# A nanobody against a CENP-V/GFA domain-containing protein

The target is a CENP-V/GFA domain-containing protein from Pseudomonadota.

Target sequence: MLGQCLCGAVQFELLTRPKLYQCHCSLCRKQGGSVSNTATIVAAERFRWIQGLESIGSWVKATGFRSDFCRTCGCPVPNPLRDTPYVWVPSGLLDGDEPLGVCRA

Starting nanobody, numbered sequentially along the chain: QVQLQESGGGLVQAGGSLRLSCAASGTIDDIFMTGWYRQAPGKERELVAGIFINGIEMYADSVKSRFTISRDNAKNTVYLQMNSLKPEDTAVYYCAAPLYDYQSPYYWGQGTQVTVSS

Modelled complex:
Amino acid sequence: MLGQCLCGAVQFELLTRPKLYQCHCSLCRKQGGSVSNTATIVAAERFRWIQGLESIGSWVKATGFRSDFCRTCGCPVPNPLRDTPYVWVPSGLLDGDEPLGVCRA
Amino acid sequence: QVQLQESGGGLVQAGGSLRLSCAASGTIDDIFMTGWYRQAPGKERELVAGIFINGIEMYADSVKSRFTISRDNAKNTVYLQMNSLKPEDTAVYYCAAPLYDYQSPYYWGQGTQVTVSS
């Protein structure tokens, strides 16, 4: 499953079918600019950058919350989860029509 | 504002099994991960197992295939099934949870002692 930012500068691939979750906390709402943020977490061995690492900006809140974005279009992009072999992926960047499950917490 | 309560610890012979429970209460919206940590005497606290909000499970190599983490969302409870216990699994086991992401501050339980006799 391929994914990319709005301008296409940042591209990546998921090597597994993602399981989505939806978060309504204030950090997630502001990161996504919406009333929730729908995303997934995948193992790093199931995630591959295709291009555009040089276009990624990063902002880290003092508490450790991380928001990476494409410097060209501002789109939130995937980031590694600190001290784990896992990657956070904003689901809006994923291409395709395949129905994806949303897990609730 | 979140309370975590562990239960299920105790004394067990090597090769035995225990199931730990972590019940969450309070303002528990959108818990990003619930993790089980352990601390043996003279050692640093280490992550044993975790379950993410999307159901992905992670395990320390030392417990992989012997321990299973699971979650019952209706009861707001996370379980750690510990099988084939070894004396080196002896530790205080703690439940911990960040609310927003793995990198946010953790809420911790009080801990439950697990002792595995040879």

All structures and binding effects described here come from computational prediction, and none has been measured.

## CDR2 and the surface around target I41

Round 1 makes the CDR2 substitution I56T, and predicted binding strength is level with that of the parent, our starting nanobody. Threonine keeps the isoleucine's contact with target Y86 and adds a hydrogen bond to the backbone of target I41. That bond may only repay the loss of hydrophobic surface, and the parent stays.

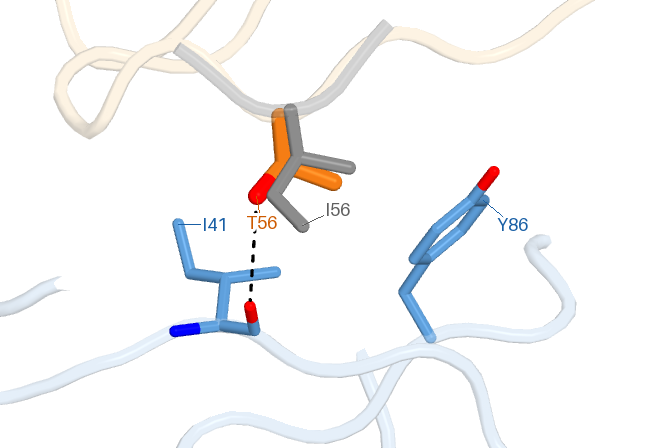
I56T beside target I41 and Y86, with the old side chain gray, the new one orange and target residues blue. Each close-up shows one of several predicted models, with close polar atoms joined by dashes; a bond that most other predictions lack is treated as absent in the text.

Round 2 tries N54G in the same loop, and the variant is predicted to engage the target less strongly than the parent. Binder N54 lies against target Y21 and I41 and hydrogen-bonds to the backbone of target K19 and I41. The variant cannot be placed reliably, but glycine has no side chain to do that work.

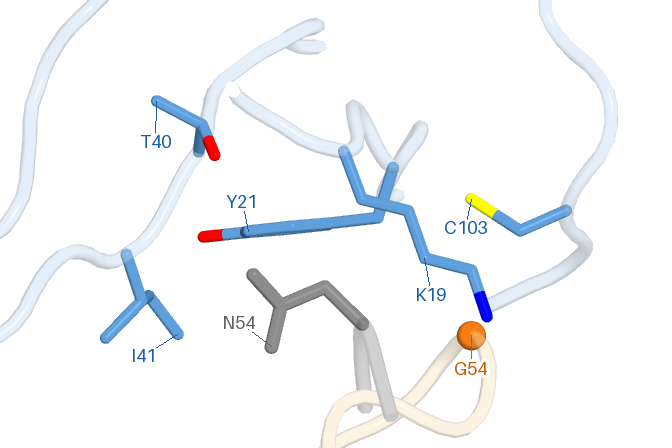
N54G among target K19, Y21, T40 and I41.

## CDR1, CDR3 and the aromatic contacts

Carrying D30Q+Y102L+Q103M in round 3, the modelled complex appears as stable as the parent's. In CDR1, Q30 still touches target C23 but loses the aspartate's hydrogen bond to the target H24 backbone. In CDR3, L102 keeps target T84, while M103 reaches target G64 as well as R82. These positions seem tolerant, although gains and losses could be cancelling.

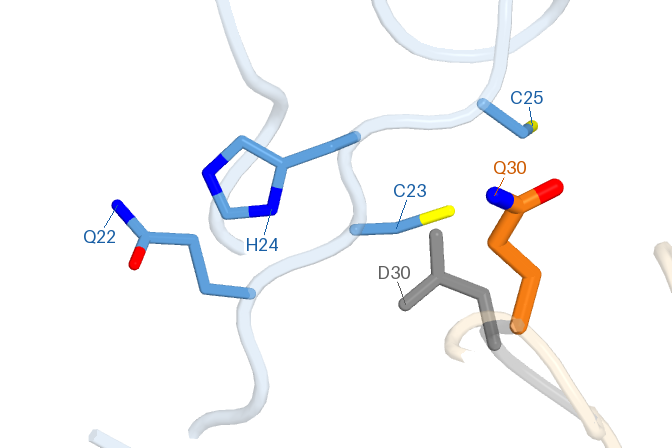
D30Q beside target C23 and H24.

In round 4, the predicted affinity of I53N+Y100W+D101A comes out far behind the parent's. In the parent, CDR2 residue I53 rests on target Y21 and A105, and in CDR3, Y100 covers target C25 and L27 while D101 only grazes target F65 and R66. With no trustworthy pose for the variant, we cannot divide the blame.

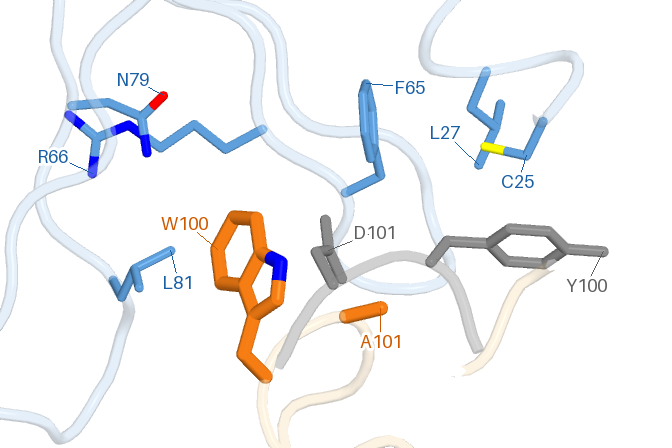
Y100W and D101A laid onto the parent's pose, near target C25, L27, F65 and R66.

Round 5 makes F52Y in CDR2, and computed binding strength is lower than for the parent. Binder F52 sits among target I41, L81 and Y86, a largely hydrophobic patch. Tyrosine adds only a hydroxyl, which may be costly to bury there without a partner, though the variant's geometry is uncertain.

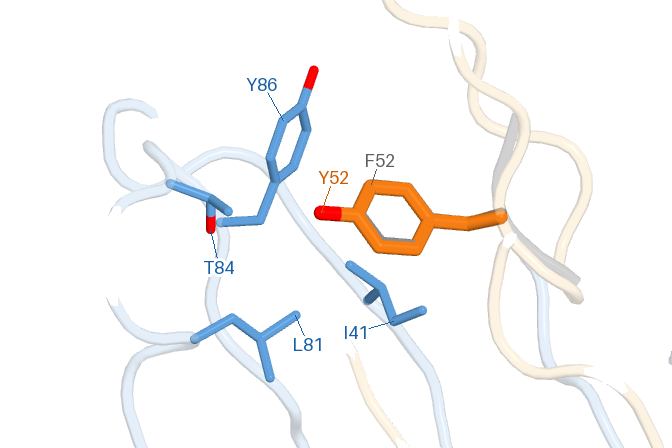
F52Y with target I41, L81, T84 and Y86.

The S104N variant of round 6 is expected to engage the target about as strongly as the parent. Serine and asparagine at this CDR3 position both just brush target T63, so the larger side chain apparently finds nothing more to hold.

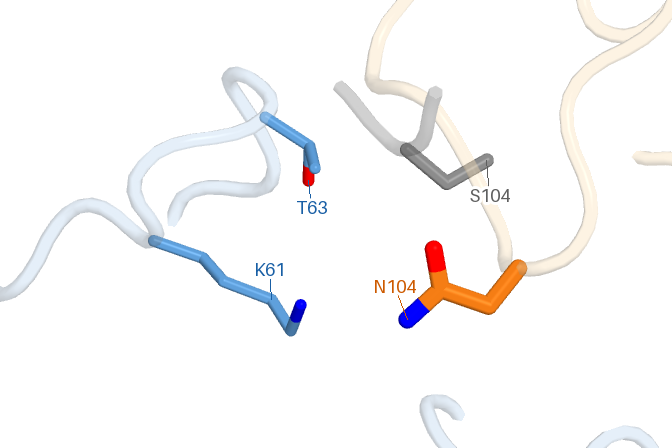
S104N near target K61 and T63, with the parent laid onto the new pose.

With F32I+I53S+Y102N in round 7, the predicted complex appears less stable than the parent's. The substitutions remove a CDR1 ring from target Y21, I41 and L81, a hydrophobic CDR2 side chain from target Y21 and A105, and a CDR3 ring from target T84. No dependable pose emerges, and this round alone cannot say which loss matters.

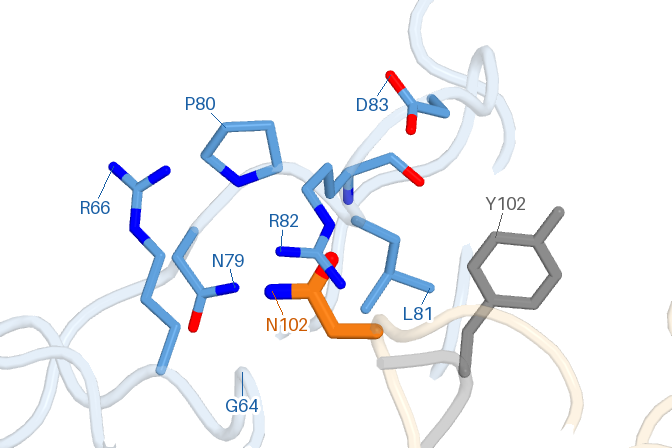
Y102N laid onto the parent's pose, near target L81, R82 and D83.

Round 8 takes Y102N alone, and its predicted affinity comes out even with the parent's. Binder N102 leaves target T84 for L81 and forms hydrogen bonds with target R82, involving the backbone on each side. The ring is dispensable here, which points to F32I, I53S or the combination as the trouble in round 7.

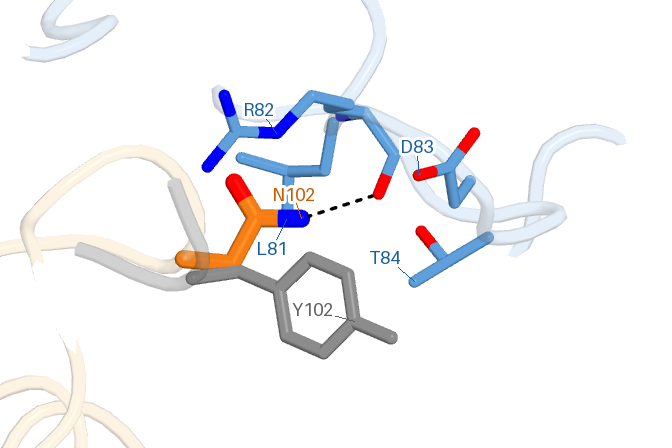
Y102N beside target L81, R82, D83 and T84.

Round 9 combines I53Q+Y100M+Y102I, and predicted binding strength is far lower than for the parent. The new contacts cannot be read with confidence. As in rounds 4 and 7, a polar residue replaces binder I53, suggesting that target Y21 prefers a hydrophobic neighbour, but none of these rounds isolates that change.

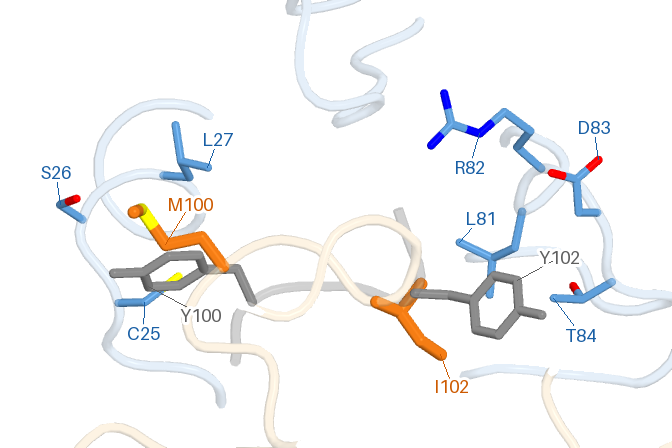
Y100M and Y102I with target C25, L27, L81 and T84.

In round 10, N54D+I56L+Y100S is predicted to engage the target far less strongly than the parent. Its placement is unresolved, but chemistry offers a suspect: aspartate at binder position 54 cannot donate side-chain hydrogen bonds as asparagine does, and it would bring a charge close to the target backbone. The other substitutions may also contribute.

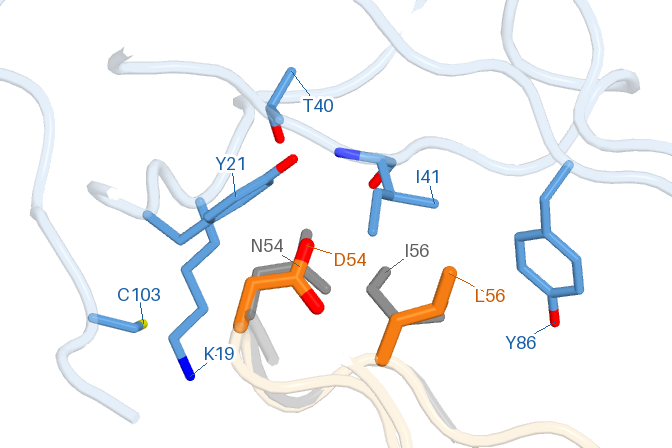
N54D and I56L laid onto the parent's pose, near target K19, Y21, I41 and Y86.

Carrying D30S+F52L+S104V in round 11, the modelled complex appears less stable than the parent's. Leucine may fill the space among target I41, L81 and Y86 less well than binder F52 does. That is tentative, since the pose is unreliable and the residues facing target C23, H24 and T63 change too.

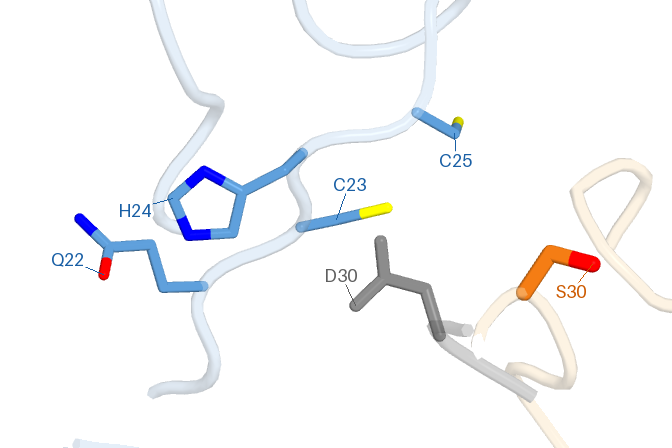
D30S beside target Q22, C23, H24 and C25.

Round 12 tries N54F, whose computed affinity comes out far behind the parent's. A phenyl ring cannot reproduce the amide's hydrogen bonds to the backbone of target K19 and I41, and no convincing pose is found. The penalty exceeds that for glycine, perhaps because crowding adds to the missing bonds.

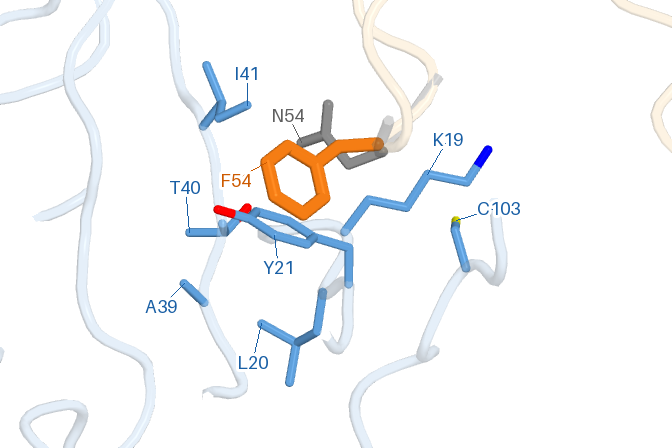
N54F laid onto the parent's pose, among target K19, Y21, T40 and I41.

Round 13 makes F32L in CDR1, and predicted binding strength is lower than for the parent. Leucine still meets target Y21, I41 and L81, but presumably covers them less well than a broad, flat ring. Elsewhere, binder N54 stops packing against target I41 and binder Y102 leaves target T84. New hydrogen bonds to target T40 and T63 apparently do not compensate.

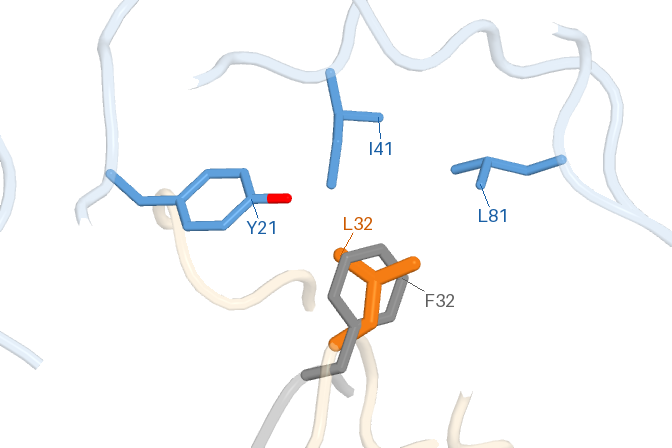
F32L against target Y21, I41 and L81.

In round 14, the CDR3 variant D101G is expected to engage the target as strongly as the parent. The aspartate only skims target F65 and R66, and glycine keeps a faint contact with F65. Little changes at the interface, and the substitution is not kept.

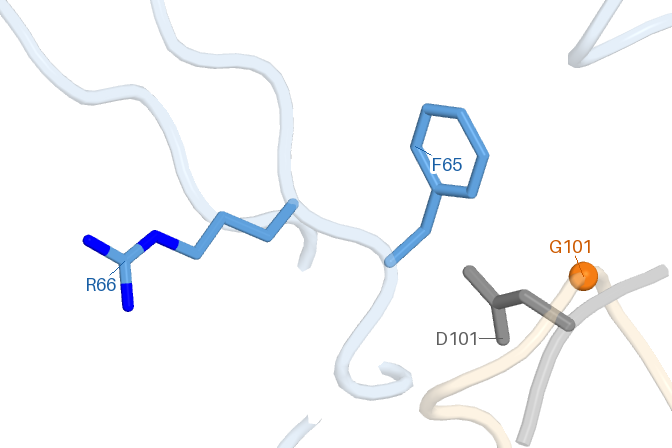
D101G near target F65 and R66.

With F52I+I53V+S104D in round 15, the predicted complex appears far less stable than the parent's. The CDR2 side chains facing target Y21, I41, L81 and Y86 shrink, and a charge arrives near target T63. Poorer hydrophobic filling is plausible, but there is no secure pose to confirm it.

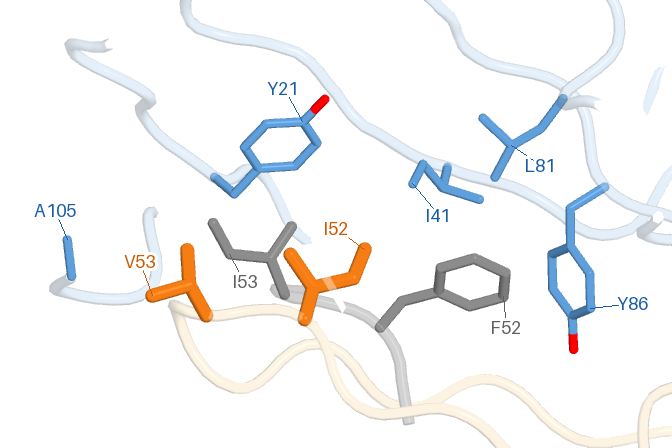
F52I and I53V with target Y21, I41, L81, Y86 and A105.

Round 16 tries F52W, and its predicted affinity comes out even with the parent's. Tryptophan retains target I41, L81 and Y86 and extends to T84. Neighbouring contacts shift, with binder F32 reaching target W88 and binder N54 losing its packing against target I41. There seems to be room for a larger ring, so tyrosine's problem is more likely its hydroxyl than its bulk. The starting nanobody is still the parent.

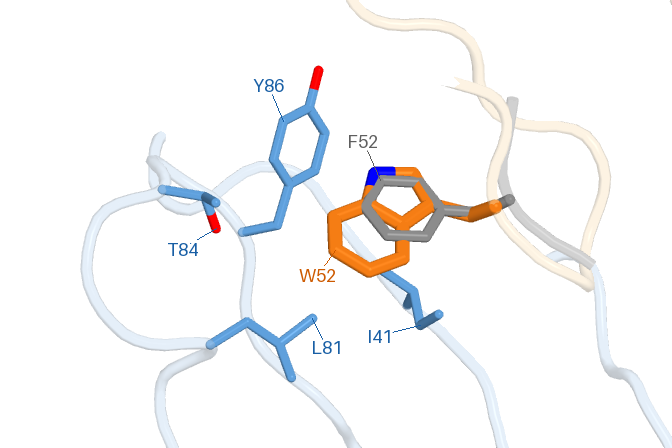
F52W among target I41, L81, T84 and Y86.

## The flanks at target V42 and F65

Round 17 combines D30S+I56L+Y100R, and predicted binding strength is higher than for the parent, so this variant becomes the new parent. Binder S30 lets go of target C23 and H24. Binder L56 keeps target Y86 and adds I41 and V42, while R100 lies against target F65 and W88 instead of the tyrosine's C25 and L27.

Binder D101 now forms a salt bridge with target K61 and a hydrogen bond with T63. Binder N54 gains a hydrogen bond to target T40, and binder Y102 loses target T84. Broader packing at position 56 and a rearranged CDR3 could both help, but no single substitution can take the credit.

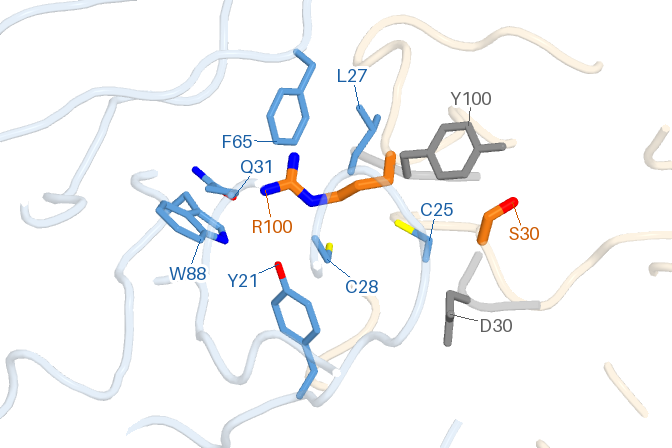
Y100R and D30S with target Y21, C25, L27, F65 and W88.

In round 18, L56M is predicted to engage the target less strongly than the new parent. Methionine holds target Y86 but loses I41 and V42, and a restored hydrogen bond from the binder E57 backbone to target Y86 does not make up the difference. Leucine's forked end seems to fit a spot that isoleucine, threonine and methionine do not fill, and L56 stays.

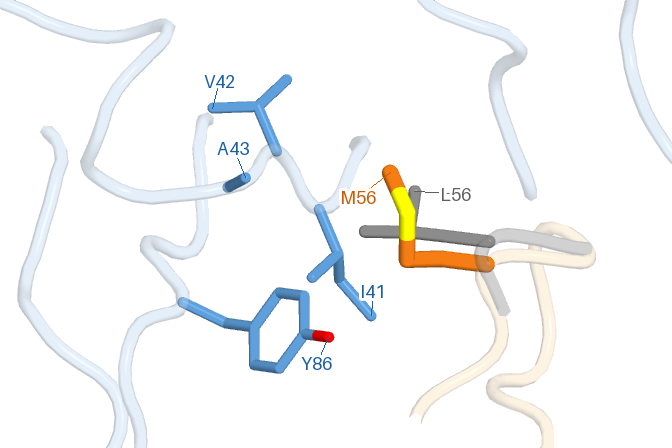
L56M beside target I41, V42, A43 and Y86.

Carrying D101G in round 19, the modelled complex appears far more stable than the parent's, and the substitution is kept. Glycine gives up the salt bridge to target K61 and the hydrogen bond to T63, and only lightly meets target L27 and F65. Binder R100 also leaves target F65, but binder Q103 now settles against target L27 and F65 and hydrogen-bonds to T63.

Glycine probably supplies the room or backbone freedom for that exchange, and a surface salt bridge can be worth little once desolvation is paid for. The same substitution is neutral in round 14, so its predicted benefit depends on one or more of the round 17 changes.

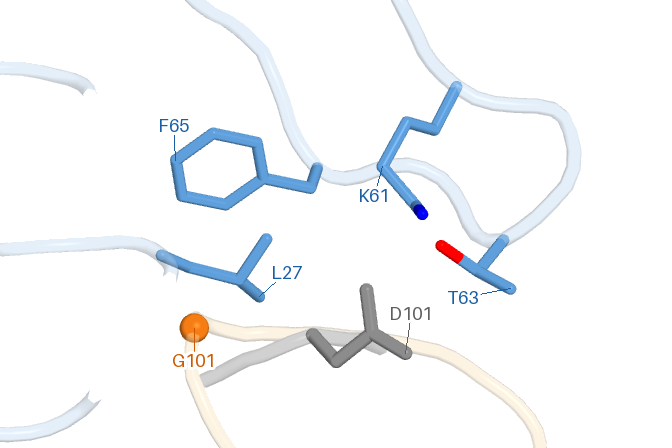
D101G with target L27, K61, T63 and F65.

## The whole interface

The best design is D30S+I56L+Y100R+D101G, which has a confidently modelled interface and is predicted to bind far better than the starting nanobody.

Final sequence: QVQLQESGGGLVQAGGSLRLSCAASGTIDSIFMTGWYRQAPGKERELVAGIFINGLEMYADSVKSRFTISRDNAKNTVYLQMNSLKPEDTAVYYCAAPLRGYQSPYYWGQGTQVTVSS

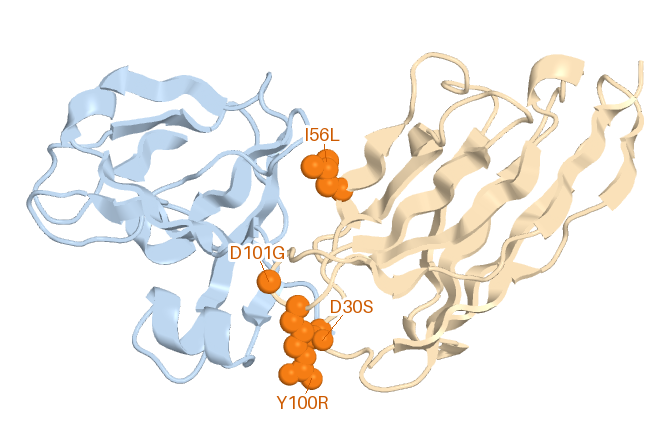
The final complex, with the target pale blue, the binder pale orange and the side chains that differ from the start as orange spheres.

The predictions favor a hydrophobic core over target Y21, I41, L81 and Y86. On the binder, that means phenylalanine over leucine at 32, phenylalanine or tryptophan at 52, and leucine at 56 to reach target V42, with M58 also resting on target Y86. Isoleucine looks worth keeping at 53, although that evidence comes only from combined substitutions. Beside these, binder N54 supplies a small, neutral amide that bonds to the target backbone and to target T40.

In CDR3, the predictions favor glycine at 101 in the background of S30, L56 and R100. In the final model, binder R100 touches target C25, Q103 covers target L27, T63 and F65, Y102 lies along target L81 and R82, and S104 hydrogen-bonds to target T63 and R82. Binder positions 30, 102 and 104 tolerate change in the starting background, though that need not hold once the loop rearranges.

The predictions argue against tyrosine at binder position 52, methionine at 56, smaller aliphatic residues in place of the core rings, replacing N54 and, less certainly, polar residues at 53. They favor preserving that core while leaving CDR3 room to settle against target L27, T63 and F65, even at the price of a salt bridge.